# Editing a minibinder against a putative lactoylglutathione lyase

The target is the VOC domain of a putative lactoylglutathione lyase from Brassica oleracea var. gemmifera.

Target sequence: RFLHVVYRVGDLDRTIQFYTECFGMKVLRKRDVPEEKYSNAFLGFGPETSNFVVELTYNYGVSSYDIGTGFGHFAISTQDVSKMVEAVRAKGGNVTREPGPVKGGGSVIAFVKDPDGYTFELIQR

Starting binder: RKYRIVLERDGDTYTAYVYNENGELLEKEEIYNVDKMPPREMAPFVVVILLREFAVYGLSDYDKRRLKEAVELLVFGGVKKVTLIVEN

Here is the predicted structure of the unmutated complex.
Amino acid sequence: RFLHVVYRVGDLDRTIQFYTECFGMKVLRKRDVPEEKYSNAFLGFGPETSNFVVELTYNYGVSSYDIGTGFGHFAISTQDVSKMVEAVRAKGGNVTREPGPVKGGGSVIAFVKDPDGYTFELIQR
Amino acid sequence: RKYRIVLERDGDTYTAYVYNENGELLEKEEIYNVDKMPPREMAPFVVVILLREFAVYGLSDYDKRRLKEAVELLVFGGVKKVTLIVEN
Repeated sequence: RFLHVVYRVGDLDRTIQFYTECFGMKVLRKRDVPEEKYSNAFLGFGPETSNFVVELTYNYGVSSYDIGTGFGHFAISTQDVSKMVEAVRAKGGNVTREPGPVKGGGSVIAFVKDPDGYTFELIQR
Repeated sequence: RKYRIVLERDGDTYTAYVYNENGELLEKEEIYNVDKMPPREMAPFVVVILLREFAVYGLSDYDKRRLKEAVELLVFGGVKKVTLIVEN
């Protein structure tokens, strides 16, 4: 099974707050490594020993990153995409596609960006 | 090399600090919501995480057992803080 995905963020507490309040993730662990000048936060929907988690990396003093063009998006399932989009909007997040069915009919989806610009596809299930 | 590992429990949160010989903090781990695990899984849950993160320090099998025992004291033994001195 997949264990985790690692990516870099410009403000660890900002992203923790966004993921917990908008996506309903839990903070599972925080790690600080002063000699190497970075911190991590581990977030997910269940215990890290049995569930996939995101591992956020904050490098001291680095407030932003160029994500580039090669990354697509993450996907999160939710029972109510519209409600999650409103939570994202209320937290000042970027809604890049409003909730609606995919072209040709199908699942209701939306696309949002987190504070660092990482894209999440929200899929109603 | 000589490391000082300090393990603390405060409610549901388990914290580990690793210091070098000069007293400088090398890393801090804060593990949340351990009580959400079934009781028999609490100590293994913390130990698995710490052994993974501490692999860089080259702990002997003996020191790994000492770490496991220290976590068990925090989970079941009513102890709030344990300090280990380990040499590599």

All structures and binding outcomes here are computed predictions, untested by experiment.

## Around the target's R29, R31 and E35

Q: Round 1 makes E53W in the starting binder, our first incumbent (the best design so far). Binder E53, in helix 1, forms salt bridges with target R29 and R31. True or false: predicted binding changes very little.

A: True. W53 has no lasting target contact, which suggests those salt bridges are dispensable or offset by new contacts from binder V34 and D35 to target K26. The incumbent stays.

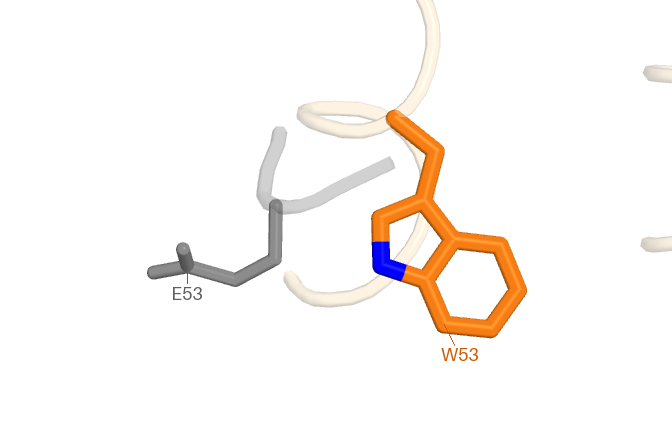
E53W, with the old side chain gray and the new one orange; target residues, blue in other close-ups, are too distant to appear. Dashes in these pictures mark polar contacts in a single prediction; the text counts only contacts that most of the models share.

Q: Round 2 tries E24K+E53D. Binder loop residue E24 lies near the like-charged target E35, while E53 pairs with both target arginines. Claim: this variant is a better predicted binder. Agree or disagree?

A: Disagree; it is predicted to bind worse and is dropped. K24 pairs with target E35 and D53 still bridges both arginines, but binder E29 loses its salt bridge to R31. That loss may contribute, though neither edit can be singled out.

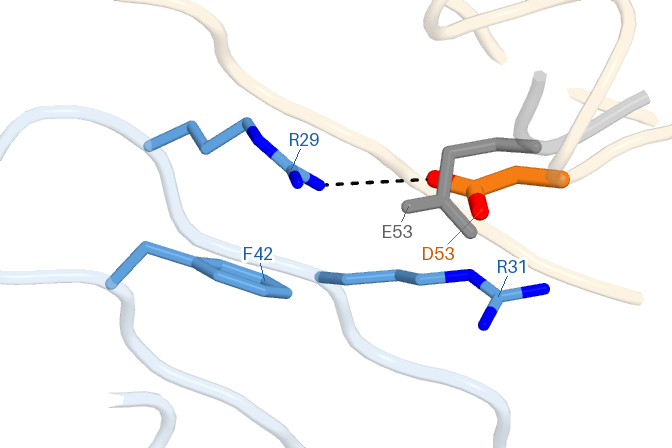
E53D beside target R29, R31 and F42.

Q: Round 3 tests E24K+E29M. Binder E24 neighbors target E35, and E29, on strand 3, forms salt bridges with target R29 and R31. Is the variant expected to hold on as well as the incumbent?

A: No, its predicted hold is weaker, so the incumbent remains. K24 again pairs with target E35, while M29 only rests against the arginines. The new charge pair may not repay those lost.

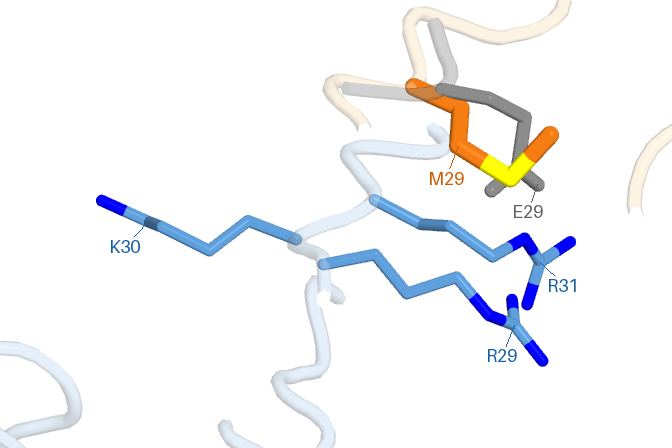
E29M with target R29, K30 and R31.

## The binder's N-terminus and pairing strand

Q: Round 4 makes R1G, at a binder strand 1 position with no stable target contact. Does it weaken predicted binding?

A: No, modelled binding looks unaffected. G1 also stays clear of the target, probably explaining the indifference despite some contact shifts elsewhere. The edit is not kept.

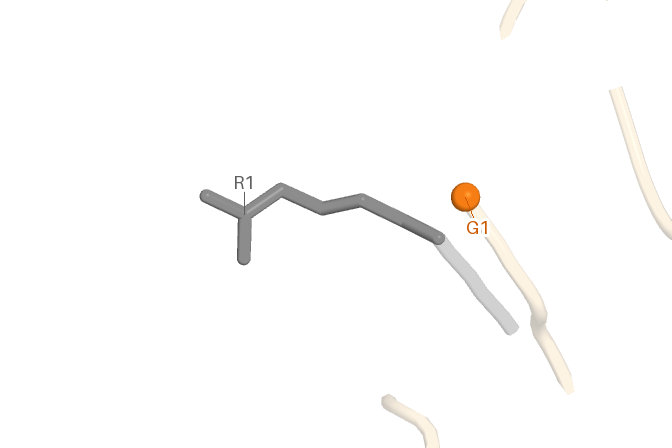
R1G, with no target residue near enough to show.

Q: Round 5 puts K28Y+Y32L into strand 3. Binder K28 and Y32 make backbone hydrogen bonds with target D32 and L28, respectively, and Y32 lies against target V27, L28, R29 and K30. Does predicted binding go up, down or stay flat?

A: Down, by a large predicted margin, and both edits are discarded. The backbone bonds survive, but L32 touches only target L28 and R29. Losing the ring's broad coverage is a plausible cause, although K28Y may share the blame.

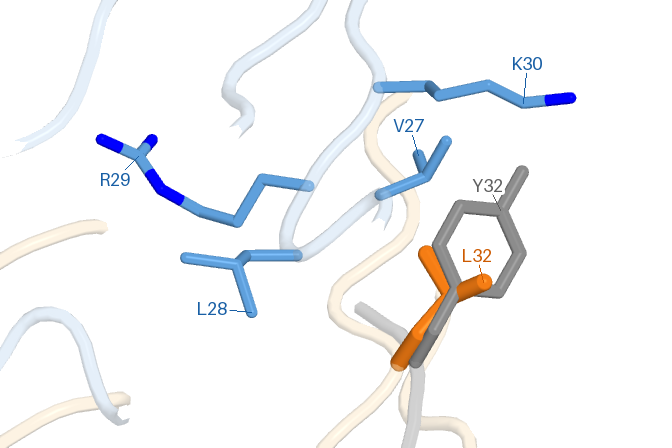
Y32L against target V27, L28, R29 and K30.

Q: Round 6 tests E29I alone, replacing a binder glutamate that pairs with target R29 and R31. True or false: modelled binding hardly differs from the incumbent's.

A: False; predicted binding deteriorates sharply, and E29 stays. I29 touches both arginines without balancing their charge. The missing salt bridges may matter in this setting, as may isoleucine's branching close to the backbone.

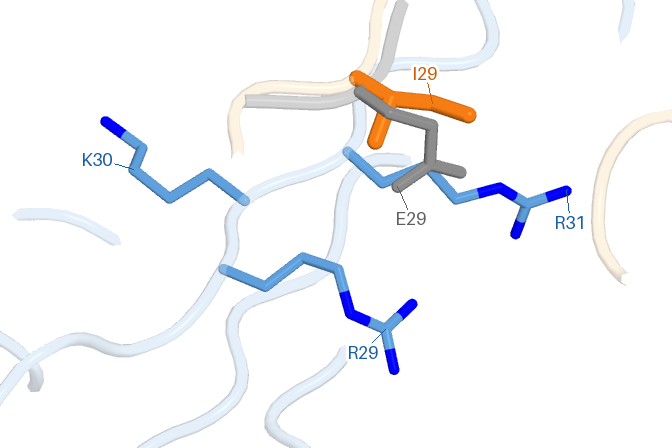
E29I facing target R29, K30 and R31.

## Strand 3, the following loop and helix 1

Q: Round 7 combines V34S+V48E, in the binder's loop and helix 1. Neither valine touches the target consistently. Claim: the variant is predicted to bind better than the incumbent. Agree or disagree?

A: Agree, though the predicted gain is slight. S34 meets target K26 and hydrogen-bonds to the V27 backbone, while binder E48 touches target T49. Binder D35 also gains contacts with target K26, G46 and P47. A better-seated loop may help, but the edits are not tested separately. Both enter the new incumbent.

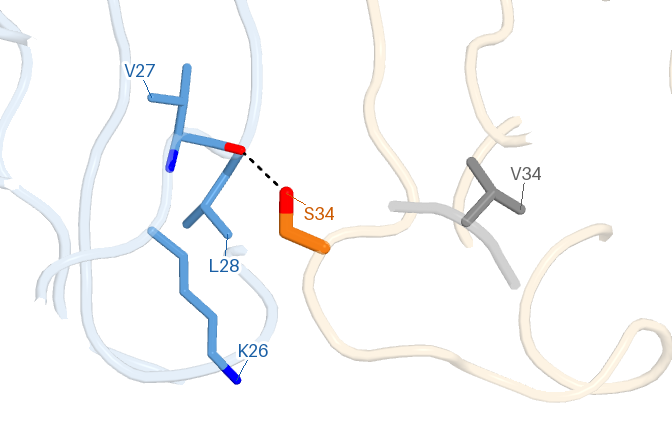
V34S near target K26, V27 and L28, with the old binder overlaid on the new pose.

Q: Round 8 tries L26Y+E53Q. Binder L26, on strand 3, only grazes target residues D32 to E35, and E53 pairs with both target arginines. Does the modelled variant hold on as well as before?

A: No, it is predicted to hold less well and is set aside. Y26 rests on target E35, and Q53 touches R29 without either salt bridge. Since E53W loses those bridges harmlessly, the contacts do not clearly explain the decline.

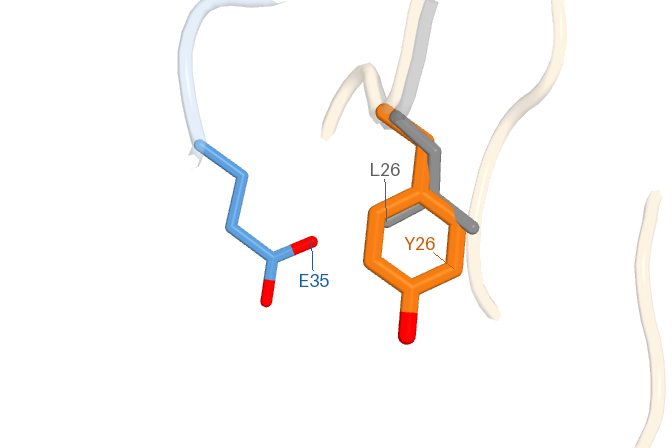
L26Y next to target E35.

Q: Round 9 makes E29Y+S34V. Binder E29 bridges the target arginines, while S34 contacts target K26 and the V27 backbone. Do these edits weaken predicted binding?

A: Yes, the computed loss is large, so neither is kept. Y29 touches both arginines and hydrogen-bonds to R29, but carries no charge. V34 disengages, and binder D35 loses target K26 and G46. Either site could contribute.

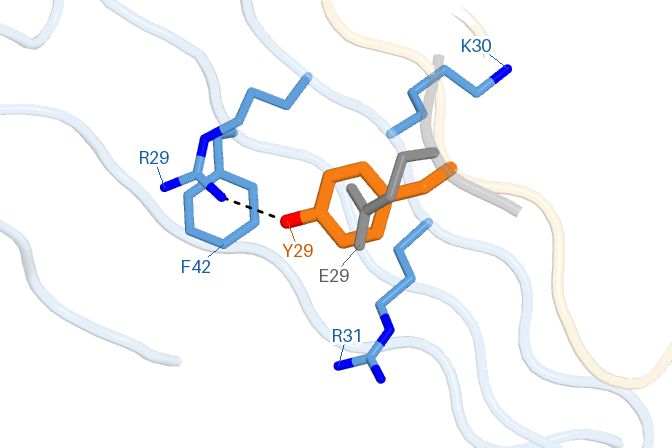
E29Y among target R29, K30, R31 and F42.

Q: Round 10 tests E27Q+S34W. Binder E27, on strand 3, forms a salt bridge with target R31, and S34 meets target K26 and V27. Up, down or flat for predicted binding?

A: Down, steeply, in the prediction, and the incumbent stands. W34 keeps serine's contacts, but Q27 merely brushes the target. Binder E29 loses its salt bridge to target R31, as does binder D35 to target K26. Charge removal or loop crowding could be responsible.

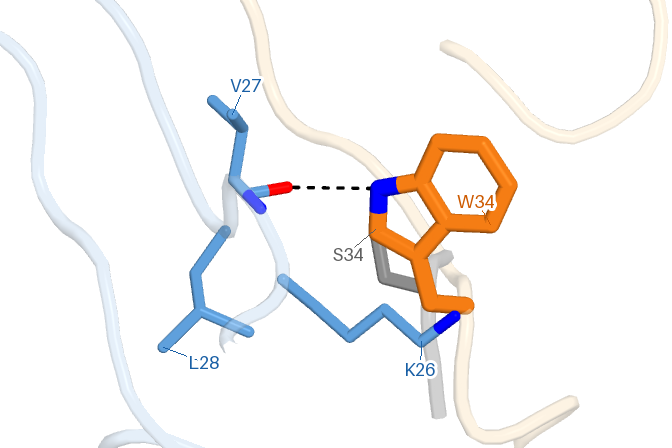
S34W alongside target K26, V27 and L28.

Q: Round 11 makes I49W in helix 1, where binder I49 sits against target R29 and E48. True or false: expected binding changes very little.

A: False; predicted binding is far worse, so I49 stays. W49 touches the same residues, but binder F45 loses target P47 and binder E48 loses target T49. The bulky ring may disturb how the helix sits.

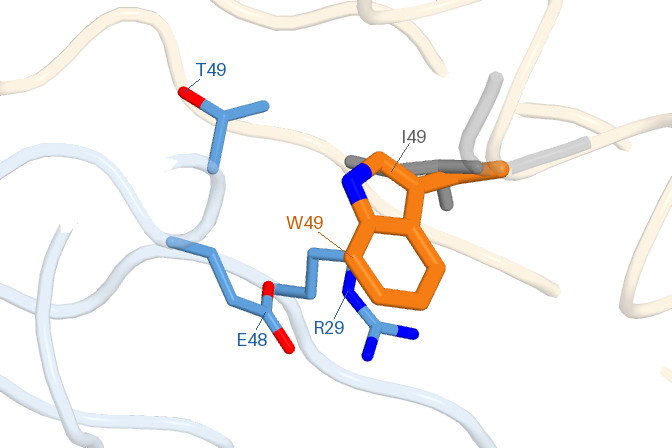
I49W with target R29, E48 and T49.

## The target's F45–T49 loop and the charged surface nearby

Q: Round 12 tries D35F. Binder loop residue D35 forms a salt bridge with target K26 and touches G46 and P47. Claim: the variant outperforms the incumbent in predicted binding. Agree or disagree?

A: Agree, it is predicted to bind better and becomes the incumbent. F35 spreads across target K26, L28, F45, G46 and P47, and binder M37 regains target P47. Covering this largely nonpolar patch probably repays the lost salt bridge; even lysine offers a hydrocarbon stem to lean on.

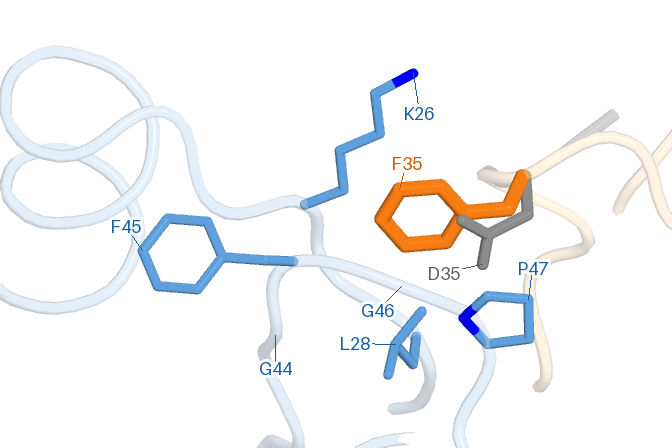
D35F amid target K26, L28, G44, F45, G46 and P47.

Q: Round 13 combines E24K+G77L. In this incumbent, neither binder E24 nor G77, in helix 2, maintains a target contact. Is the variant predicted to hold on as well as before?

A: Yes, about as well in the model, and the incumbent is unchanged. K24 forms a salt bridge with target E35, while L77 stays off the interface. A peripheral charge pair may add little because water competes for both partners.

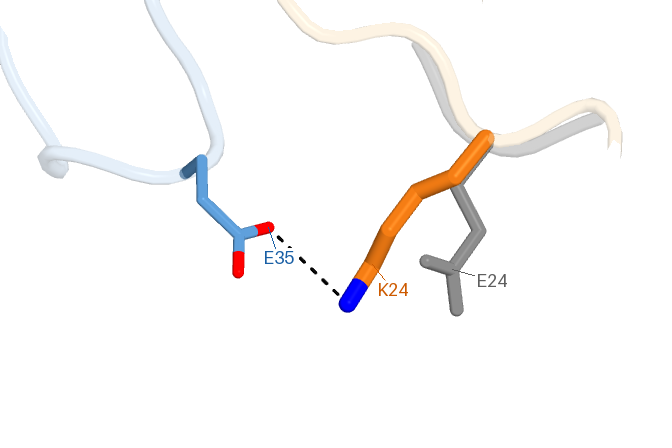
E24K opposite target E35.

Q: Round 14 makes E29L+F35W. Binder E29 pairs with the target arginines, and F35 covers the patch around target L28 and P47. Do the edits weaken modelled binding?

A: No, predicted binding looks unaffected, and neither is adopted. L29 touches only target R31. W35 loses target L28 but hydrogen-bonds to the G46 backbone. Tryptophan may offset a cost at position 29, or leucine may simply be tolerated here.

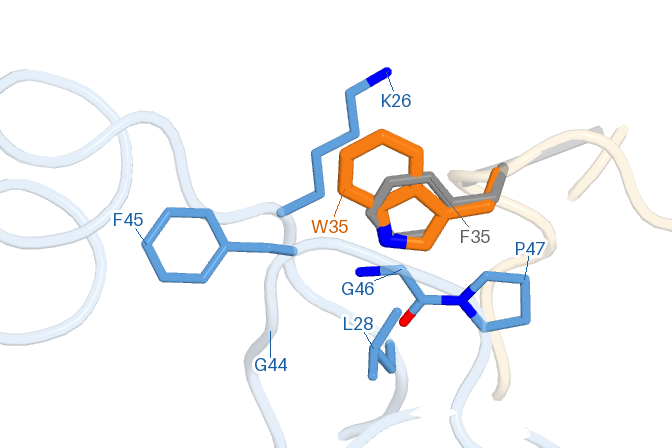
F35W beside target K26, L28, G44, F45, G46 and P47.

Q: Round 15 tests F45Y in helix 1, where the binder's F45 leans on target E48 and T49. Up, down or flat: where does predicted binding go?

A: Up, and this predicted gain makes a new incumbent. Y45 keeps both contacts, adds target P47 and hydrogen-bonds to the backbone of target E48. Binder E48 and I49 also regain contacts with that loop. The added hydroxyl probably anchors the ring without sacrificing its packing.

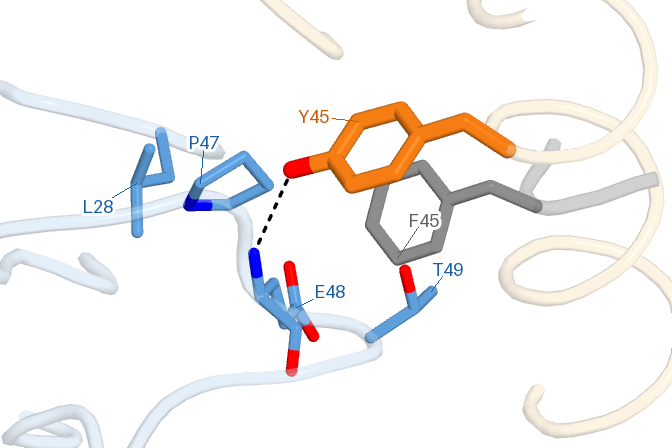
F45Y with target L28, P47, E48 and T49.

Q: Round 16 tries F35D+Y45N. Binder F35 covers the target's nonpolar patch, and Y45 lies along target P47, E48 and T49. True or false: predicted binding stays level with the incumbent's.

A: False; predicted binding deteriorates slightly, so both rings stay. D35 pairs with target K26 and touches G46 and P47, while N45 only hydrogen-bonds to target T49. These polar contacts may partly replace the lost aromatic packing.

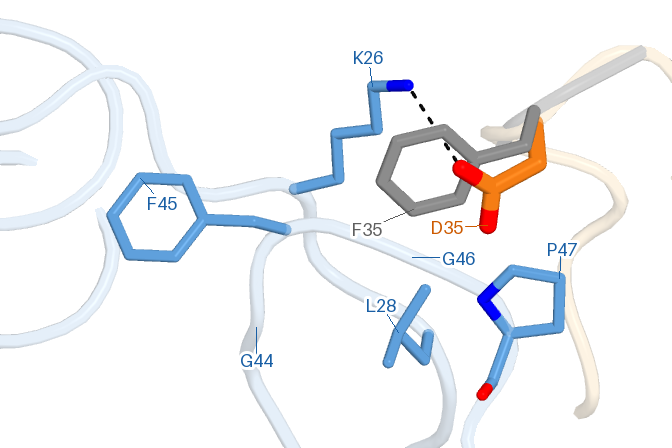
F35D near target K26, L28, G44, F45, G46 and P47.

## The whole interface

The best design is the round 15 incumbent, carrying V34S+D35F+F45Y+V48E. It is predicted to bind far better than the start, with a confidently modelled interface.

Final binder: RKYRIVLERDGDTYTAYVYNENGELLEKEEIYNSFKMPPREMAPYVVEILLREFAVYGLSDYDKRRLKEAVELLVFGGVKKVTLIVEN

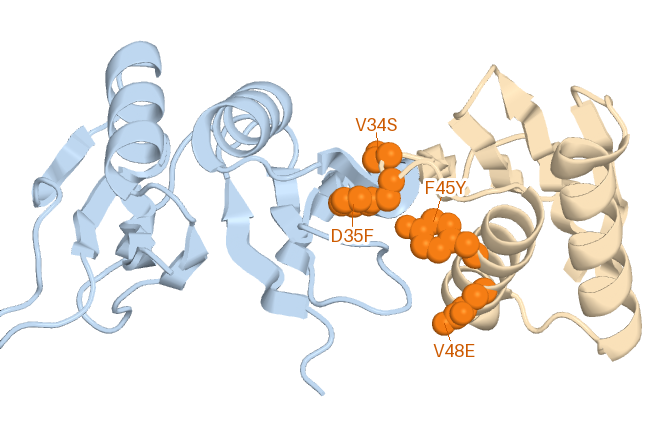
The final complex, with the target pale blue, the binder pale orange and side chains that differ from the start as orange spheres.

The predictions favor a binder strand paired with the target's, through backbone bonds from binder positions 28, 30 and 32 to target D32, K30 and L28. Along it, they favor keeping the broad ring of Y32 and the acidic E27 and E29, which meet the target's arginines. Of these three, only E29 is edited alone, and its charge is not indispensable, since E29L+F35W holds level.

At the target's F45–T49 loop, the clearest predicted gains come from an aromatic ring at binder position 35 and a tyrosine at 45 that both packs and hydrogen-bonds. The small, polar S34 and acidic E48 of the binder bring a slight predicted benefit as a pair.

The predictions argue against tryptophan in place of the compact binder I49, against isoleucine at 29, and against K28Y+Y32L, E29Y+S34V and E27Q+S34W. Binder position 53 is ambiguous: tryptophan is tolerated, yet paired edits containing aspartate or glutamine fare worse. No variant that adds a salt bridge from binder K24 to target E35 improves predicted binding.